# Designing an antibody against an Actinomycetes toxin

The target is the toxin component of a toxin-antitoxin system from Actinomycetes.

Target sequence, possibly a single domain: MRIYRSAFKHGVAEANIETAVASSHRRFRIGEDPVRWLYLGSDTAGRFLEIITIMGDDGGETVIHAMKARKQYLDPTSARRRKRK

Starting antibody Fv, with heavy (HC) and light (LC) chains each numbered sequentially: VH: DVQLQESGPSLVKPSQTLSLTCSVTGDSRTSRSWSWIRKFPGNRLEYMGYVFSNFYAIYNPSLKSRISITRDTSKNQYYLDLNSVTTEDTATYYCANSNLRYWGQGTLVTVSA VL: DIVLTQSPATLSVTPGNSVSLSCRASQSVPKAVHWYQQKSHESPRLLIKAKNKPLSGIPSRFSGSGSGTDFTLSINSVETEDFGMYFCQQNIFPPYTFGGGTKLEIK

In silico complex, binder last:
């Protein structure tokens, strides 16, 4: 799995990206053209990371984004309230 | 086909929160991600961000801390809130699906005293 | 941020002639750009995705090409319905960005 330089802009090291991808129980298809996956997994220190990949035409998967997961994604139902009607 | 329609105020005063609603009708079952885009005077387009389902959002860093995109899980509606607006936020606002294939008609929002 | 620079800003053409619209990225974009058309008083319309993949129903006179940092939208035998704004867009590296647009107008 390749990692673009942009994936490091939030200070998550390569080994932690690889560990979090490997530890993810599932991935979410969050976009298309290209196909885009979201992984929510733990790093080597047990911190929860959000990682985004894109699929190449050759079927290769490349990491483009990695950061410490925001707390709202640790309990998705508690963070998603409608603010107005 | 899928249809999107923006609704909300056309005039907002500086320092207030701009709040818009996107209503989705038609074959909306295929889309799980929804975007907001704006076009400034002078034809410059800016991708503001999107929400996936009801739990994950990505925002343009230029708008961070001012922007929130949320979805009502009981309705086919999703929302844009932009805090602390200035006259530079005057633009036509569009909602769209994640791959920008379906767009709303756009709504002009003017920010002025 | 990836800056997309479109040129020319305005392109005047007589219907029946062919044109090419340029989009240059400040960095290489491995999956290429997408192209949108926006006519007066309408919303943007996706024409070409991933450089050279037209959406269903897009006339065959529209085609896309390029690689790396340089991308082109070609319109063979421009028709009167083609006049309007054209935008390129990249969605690989956040923040996603649009080009400044090219206005295609009747000569």
């Amino acid at each position: 799995m390749r990692i673009y330089r942009s994936a490091f802009k939030h200070g998550v090291a390569e080994a932690n990206i690889e560990t979090a991808v490997a530890s993810s129980h599932r991935r979410f298809r969050i976009g298309e053209d290209p196909v885009r996956w979201l992984y929510l997994g733990s790093d080597t220190a047990g911190r929860f990371l959000e990682i985004i990949t894109i699929m190449g035409d050759d079927g290769g998967e490349t990491v483009i984004h990695a950061m410490k997961a925001r707390k709202q994604y640790l309990d998705p139902t508690s963070a998603r309230r409608r603010k107005r009607k | 086909d899928v249809q999107l329609q923006e609704s909300g105020p056309s005039l907002v005063k500086p320092s207030q929160t701009l709040s818009l609603t996107c209503s989705v009708t038609g074959d909306s079952r295929t889309s799980r991600s929804w975007s907001w885009i704006r076009k400034f005077p002078g034809n410059r387009l800016e991708y503001m961000g999107y929400v996936f389902s009801n739990f994950y959002a990505i925002y343009n860093p230029s708008l961070k801390s001012r922007i929130s995109i949320t979805r009502d899980t009981s309705k086919n509606q999703y929302y844009l809130d932009l805090n602390s607006v200035t006259t530079e936020d005057t633009a036509t606002y569009y909602c769209a699906n994640s791959n920008l294939r379906y767009w709303g008609q756009g709504t002009l929002v003017t920010v002025s005293a | 941020d990836i800056v997309l620079t479109q040129s020319p800003a305005t392109l005047s053409v007589t219907p029946g002639n062919s044109v090419s619209l340029s989009c240059r990225a400040s960095q290489s974009v491995p999956k290429a750009v997408h192209w949108y058309q926006q006519k007066s008083h309408e919303s943007p319309r996706l024409l070409i995705k991933a450089k050279n993949k037209p959406l269903s129903g897009i006339p065959s006179r529209f085609s896309g090409s390029g690689s790396g940092t340089d991308f082109t939208l070609s319109i063979n035998s421009v028709e009167t319905e083609d006049f309007g704004m054209y935008f390129c867009q990249q969605n690989i590296f956040p923040p996603y960005t649009f080009g400044g647009g090219t206005k295609l107008e009747i000569k």

All structures and binding effects here are computed predictions, so experiments might tell a different story.

## The HC CDR2 aromatics and the LC loops

Problem: What happens when HC Tyr56 is mutated to Glu?

Solution: Computed binding goes down, and the starting sequence remains the working design. The tyrosine lies against target Leu38, Glu50, Ile52 and Tyr73 and hydrogen-bonds to Glu50. The variant cannot be placed reliably, but losing the ring and bringing a negative charge near target Glu50 are both plausible costs.

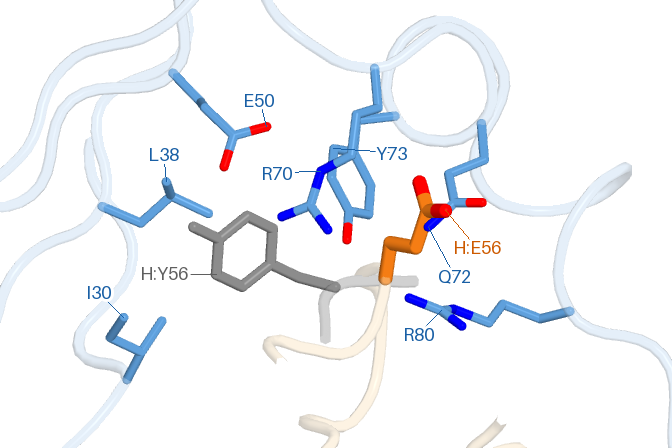
HC Tyr56 (gray) to Glu (orange), overlaid on the earlier pose, with target residues including Leu38, Glu50 and Tyr73 in blue. These views use one predicted model apiece and draw its polar contacts as dashes; the description keeps to bonds found in a majority of the models.

Problem: What about LC Pro30 to Asp together with LC Tyr96 to Phe?

Solution: Predicted binding is about the same, and neither mutation is kept. The aspartate gives up the proline's contact with target Tyr4, while the phenylalanine settles against target Arg36, which the tyrosine only grazes. The pose also shifts, so gains and losses may cancel.

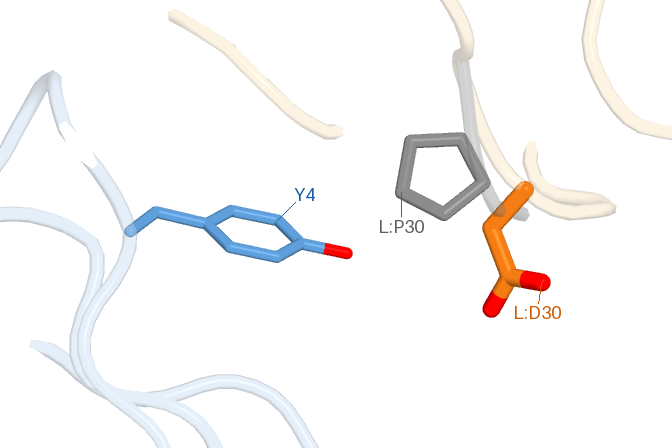
LC Pro30 to Asp, shown with target Tyr4.

Problem: How does HC Phe55 to Trp fare?

Solution: It is predicted to bind better and joins the working design. The phenylalanine touches target Phe28 and Pro76. In a shifted pose, the tryptophan spans target Phe28, Leu38, Leu40 and Tyr73. Its larger ring system probably covers this hydrophobic patch more fully.

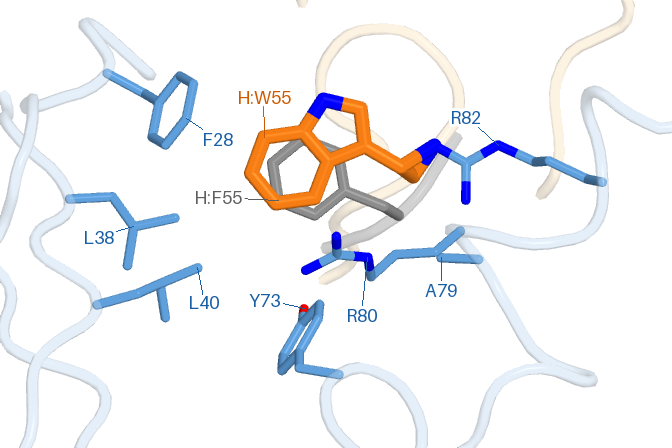
HC Phe55 to Trp, with target Phe28, Leu38, Leu40 and Tyr73.

Problem: What comes of pairing LC Lys31 to Thr with LC Pro94 to Thr?

Solution: The pair comes out ahead in the prediction, and both are carried forward. LC Thr31 loses the lysine's contact with target Pro34 and its salt bridge to target Asp57. LC position 94 trades a glancing contact with target Lys9 for one with Arg36.

Those changes hardly explain a gain. It may arise nearby, where LC Pro30 now meets target Ile54 and LC Tyr96 rests against target Arg36, but neither mutation can be credited alone.

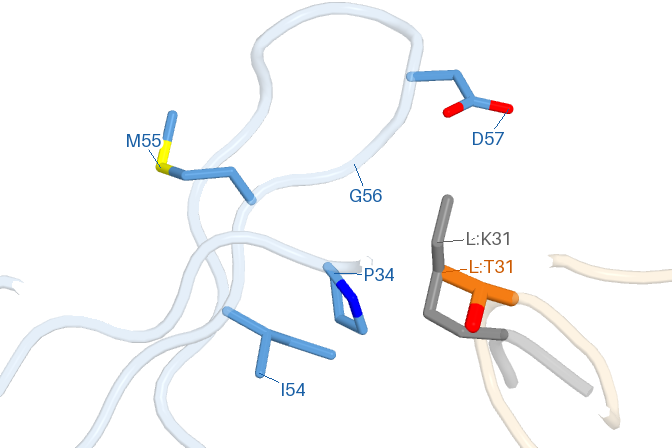
LC Lys31 to Thr, with target Pro34, Ile54 and Asp57.

Problem: What does LC Pro30 to Glu do?

Solution: It is predicted to impair binding, so the proline stays. The glutamate keeps contact with target Tyr4 and adds a hydrogen bond to it, but no longer reaches target Ile54. Farther away, HC Ser98 loses its hydrogen bond to target Glu32. A compact, rigid proline may suit this largely nonpolar spot better than a long, charged side chain.

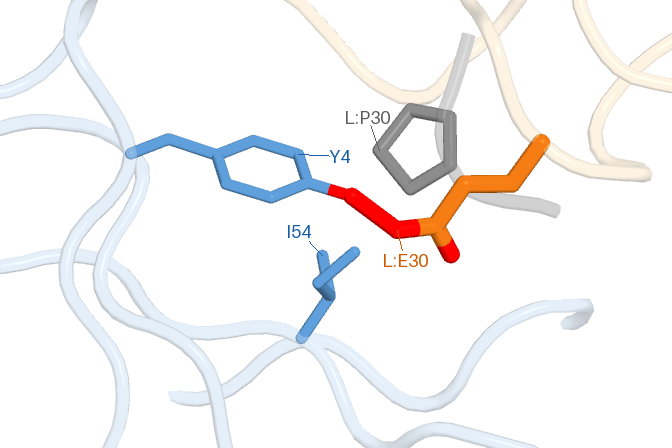
LC Pro30 to Glu, with target Tyr4 and Ile54.

Problem: How does the design respond to LC Ile92 to Arg plus LC Phe93 to Ile?

Solution: The result is a large predicted loss, and both are dropped. In the working design, LC Ile92 sits against target Pro34 and Ile54, with a backbone hydrogen bond to Arg36, while LC Phe93 covers target Tyr4, Ser6 and Ile64. The variant's pose is too uncertain to read. Placing a charge among nonpolar residues, removing an aromatic ring, or both could be responsible.

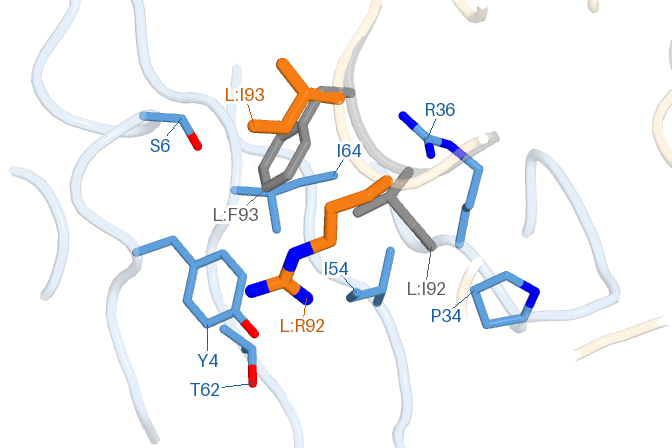
LC Ile92 to Arg and LC Phe93 to Ile, overlaid on the earlier pose, with target Tyr4, Pro34, Ile54 and Ile64.

## HC CDR1 and CDR2

Problem: What is the effect of HC Ser31 to Asp?

Solution: Computed binding holds about level, and the serine is retained. It only brushes target Glu32, and the aspartate makes no lasting contact. Elsewhere, LC His34 gains contact with target Asp33 while HC Ser98 loses its bond to target Glu32. This peripheral position seems to contribute little.

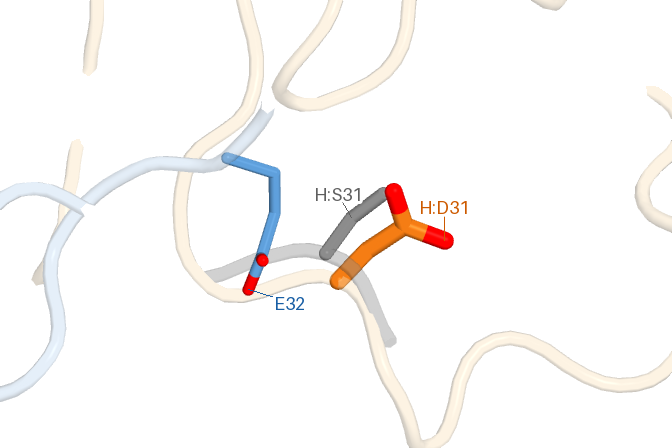
HC Ser31 to Asp, shown with target Glu32.

Problem: What if HC Phe52 is changed to Leu?

Solution: The variant is predicted to bind worse and is set aside. The phenylalanine bridges target Phe28 and Ile30, whereas leucine reaches only Ile30. The hydrogen bond from HC Ser33 to the backbone of target Ile30 also disappears. The site appears to need the ring's reach and flat face as well as its hydrophobicity.

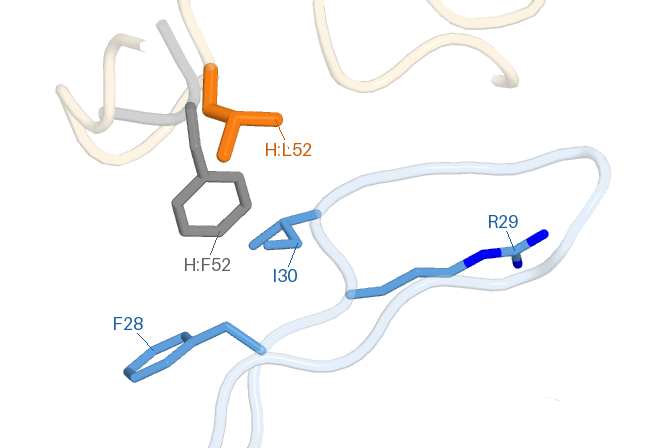
HC Phe52 to Leu, with target Phe28, Arg29 and Ile30.

Problem: How do HC Thr30 to Ile and HC Tyr56 to Asp perform together?

Solution: Computed binding goes down sharply, and neither is adopted. HC position 30 skims target Glu32 with either side chain. At HC position 56, the tyrosine's contacts with target Leu38, Glu50 and Tyr73, hydrogen bond included, give way to a contact with Gln72. The pose moves, and HC Phe52 comes away from target Phe28.

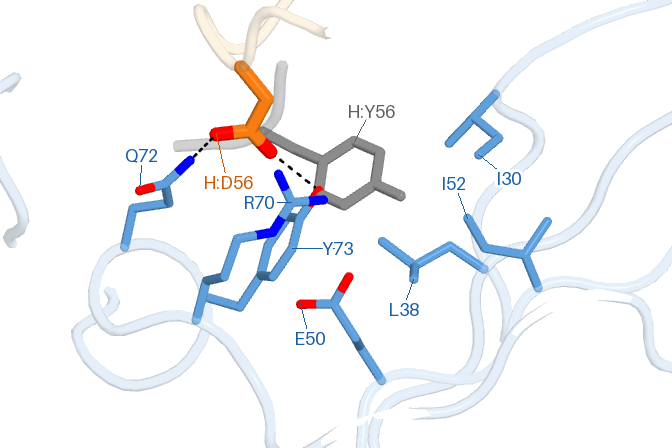
HC Tyr56 to Asp, with target Leu38, Glu50, Gln72 and Tyr73.

Problem: What does HC Thr30 to Ile do alone?

Solution: Predicted binding is essentially unchanged, so the threonine stays. Both residues make only marginal contact with target Glu32, although the variant loses the contact between LC Pro30 and target Ile54. This points to HC Tyr56 to Asp as the source of the previous variant's loss.

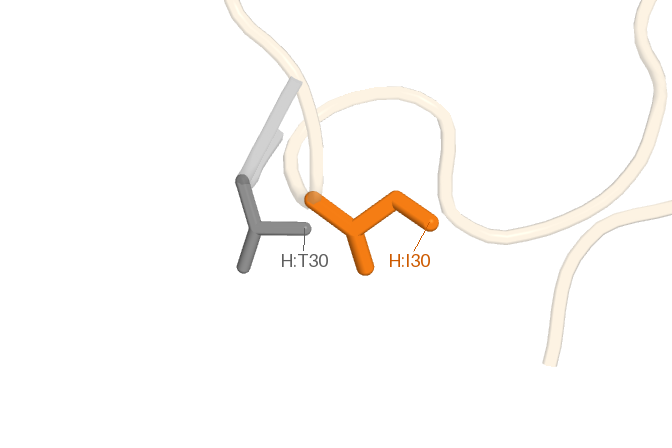
HC Thr30 to Ile, with no target residue near enough to draw.

## HC CDR2 and the CDR1 loops of both chains

Problem: What follows from HC Ala57 to Val combined with HC Ile58 to Glu?

Solution: Computed binding goes up, and both enter the working design. HC Val57 keeps the backbone hydrogen bond to target Arg70 and adds one to Tyr73. HC Ile58 scarcely reaches target Glu50 and Arg70, whereas the glutamate forms a salt bridge with target Arg36. LC Thr94 also gains a hydrogen bond to that arginine. Charge pairing and a better-seated backbone may both help, though their shares cannot be separated here.

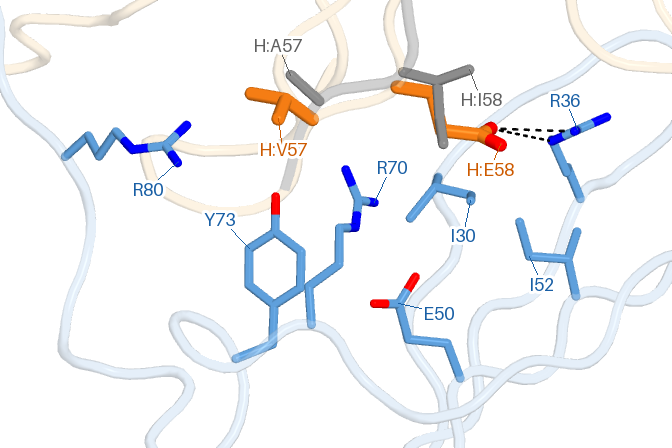
HC Ala57 to Val and HC Ile58 to Glu, with target Arg36, Arg70 and Tyr73.

Problem: Where does HC Glu58 to Met, together with LC Pro30 to Glu, leave the design?

Solution: It comes out behind in the prediction, and the working design stands. The neutral methionine forfeits the salt bridge to target Arg36 and only grazes Ile52. LC Glu30 again adds a hydrogen bond to target Tyr4, while LC Ile92 loses contact with target Pro34. Since the LC mutation is unfavorable alone in an earlier variant, the missing salt bridge cannot take all the blame.

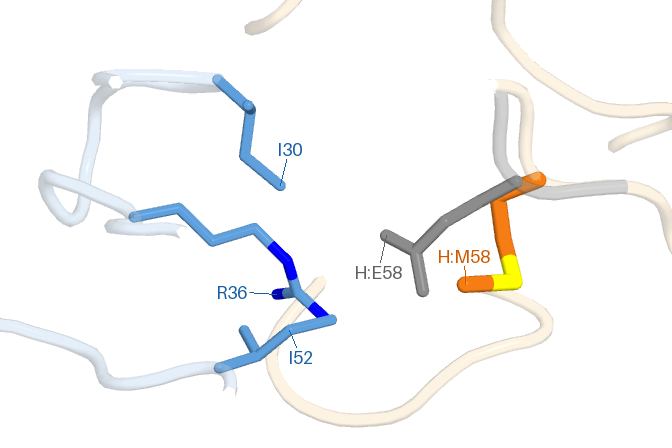
HC Glu58 to Met, with target Ile30, Arg36 and Ile52.

Problem: What if LC Pro30 to Glu is paired with HC Arg29 to Asp?

Solution: This is a predicted loss, and neither is kept. HC position 29 has no stable target contact before or after. LC Glu30 touches target Tyr4, as the proline does, and adds both a hydrogen bond to it and a salt bridge to target Arg2. However, LC Ile92 leaves target Pro34, and LC Tyr96 loses its hydrogen bond to target Arg36. The new polar contacts may not repay that disturbance.

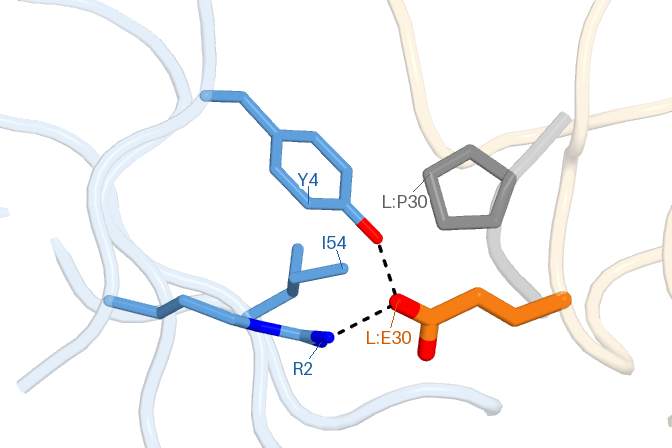
LC Pro30 to Glu, with target Arg2, Tyr4 and Ile54.

Problem: How does HC Tyr56 to Asp fare by itself?

Solution: It is predicted to bind far worse, so the tyrosine remains. In the working design, the ring nestles against target Ile30, Leu38 and Tyr73, and the tyrosine hydrogen-bonds to Glu50. The aspartate merely brushes target Gln72, Tyr73 and Ala79. The pose shifts, and HC Ser33, Phe52 and Val57 all lose contacts. As with glutamate, an acid probably cannot fill the ring's space and may be repelled by target Glu50.

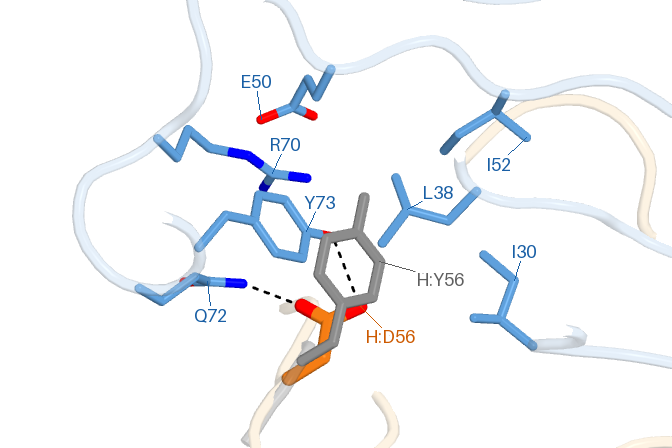
HC Tyr56 to Asp, with target Ile30, Leu38, Glu50 and Tyr73.

Problem: What happens with HC Tyr50 to Gln plus HC Tyr59 to Ser?

Solution: The variant comes out far behind in the prediction and is discarded. Direct contacts do not explain this: HC Tyr50 only skims target Ile30 and Arg36, and neither HC Tyr59 nor the replacements engage the target consistently. Yet the pose changes, separating HC Phe52 from target Phe28 and Arg29. One or both tyrosines may support the loop's shape.

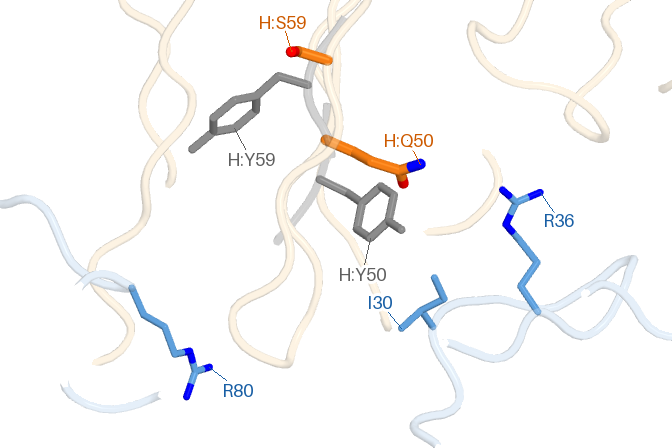
HC Tyr50 to Gln and HC Tyr59 to Ser, with target Ile30, Arg36 and Arg80.

## The whole interface

The best design carries HC Phe55 to Trp, HC Ala57 to Val, HC Ile58 to Glu, LC Lys31 to Thr and LC Pro94 to Thr. It is predicted to bind far better than the start, with a confidently modelled interface.

Final sequence: VH: DVQLQESGPSLVKPSQTLSLTCSVTGDSRTSRSWSWIRKFPGNRLEYMGYVFSNWYVEYNPSLKSRISITRDTSKNQYYLDLNSVTTEDTATYYCANSNLRYWGQGTLVTVSA VL: DIVLTQSPATLSVTPGNSVSLSCRASQSVPTAVHWYQQKSHESPRLLIKAKNKPLSGIPSRFSGSGSGTDFTLSINSVETEDFGMYFCQQNIFTPYTFGGGTKLEIK

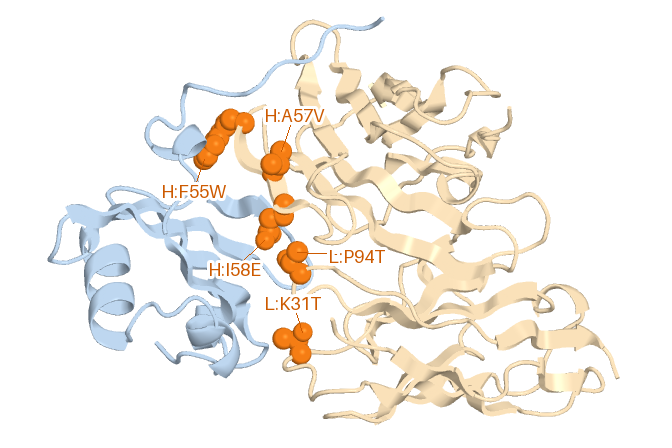
The final complex, with the target pale blue, the antibody pale orange and the mutated side chains as orange spheres.

Against this target, the predictions favor an aromatic core in HC CDR2: Phe52 against target Phe28 and Ile30, Trp55 across the hydrophobic patch around target Leu38 and Leu40, and Tyr56 hydrogen-bonded to target Glu50. Beside it, they favor HC Val57 and Glu58 as a pair, with the acid joining LC Thr94 and Tyr96 around target Arg36.

On the LC, they favor nonpolar Pro30, Ile92 and Phe93 against target Tyr4, Pro34 and Ile54, along with the threonine pair at 31 and 94. Polar LC His34, Lys49 and Asn91 engage target Asp33, though no variant tests them.

The predictions argue against an acid at HC 56, leucine at HC 52, glutamate at LC 30, LC Arg92 combined with Ile93, and exchanging both HC Tyr50 and Tyr59 for smaller polar residues.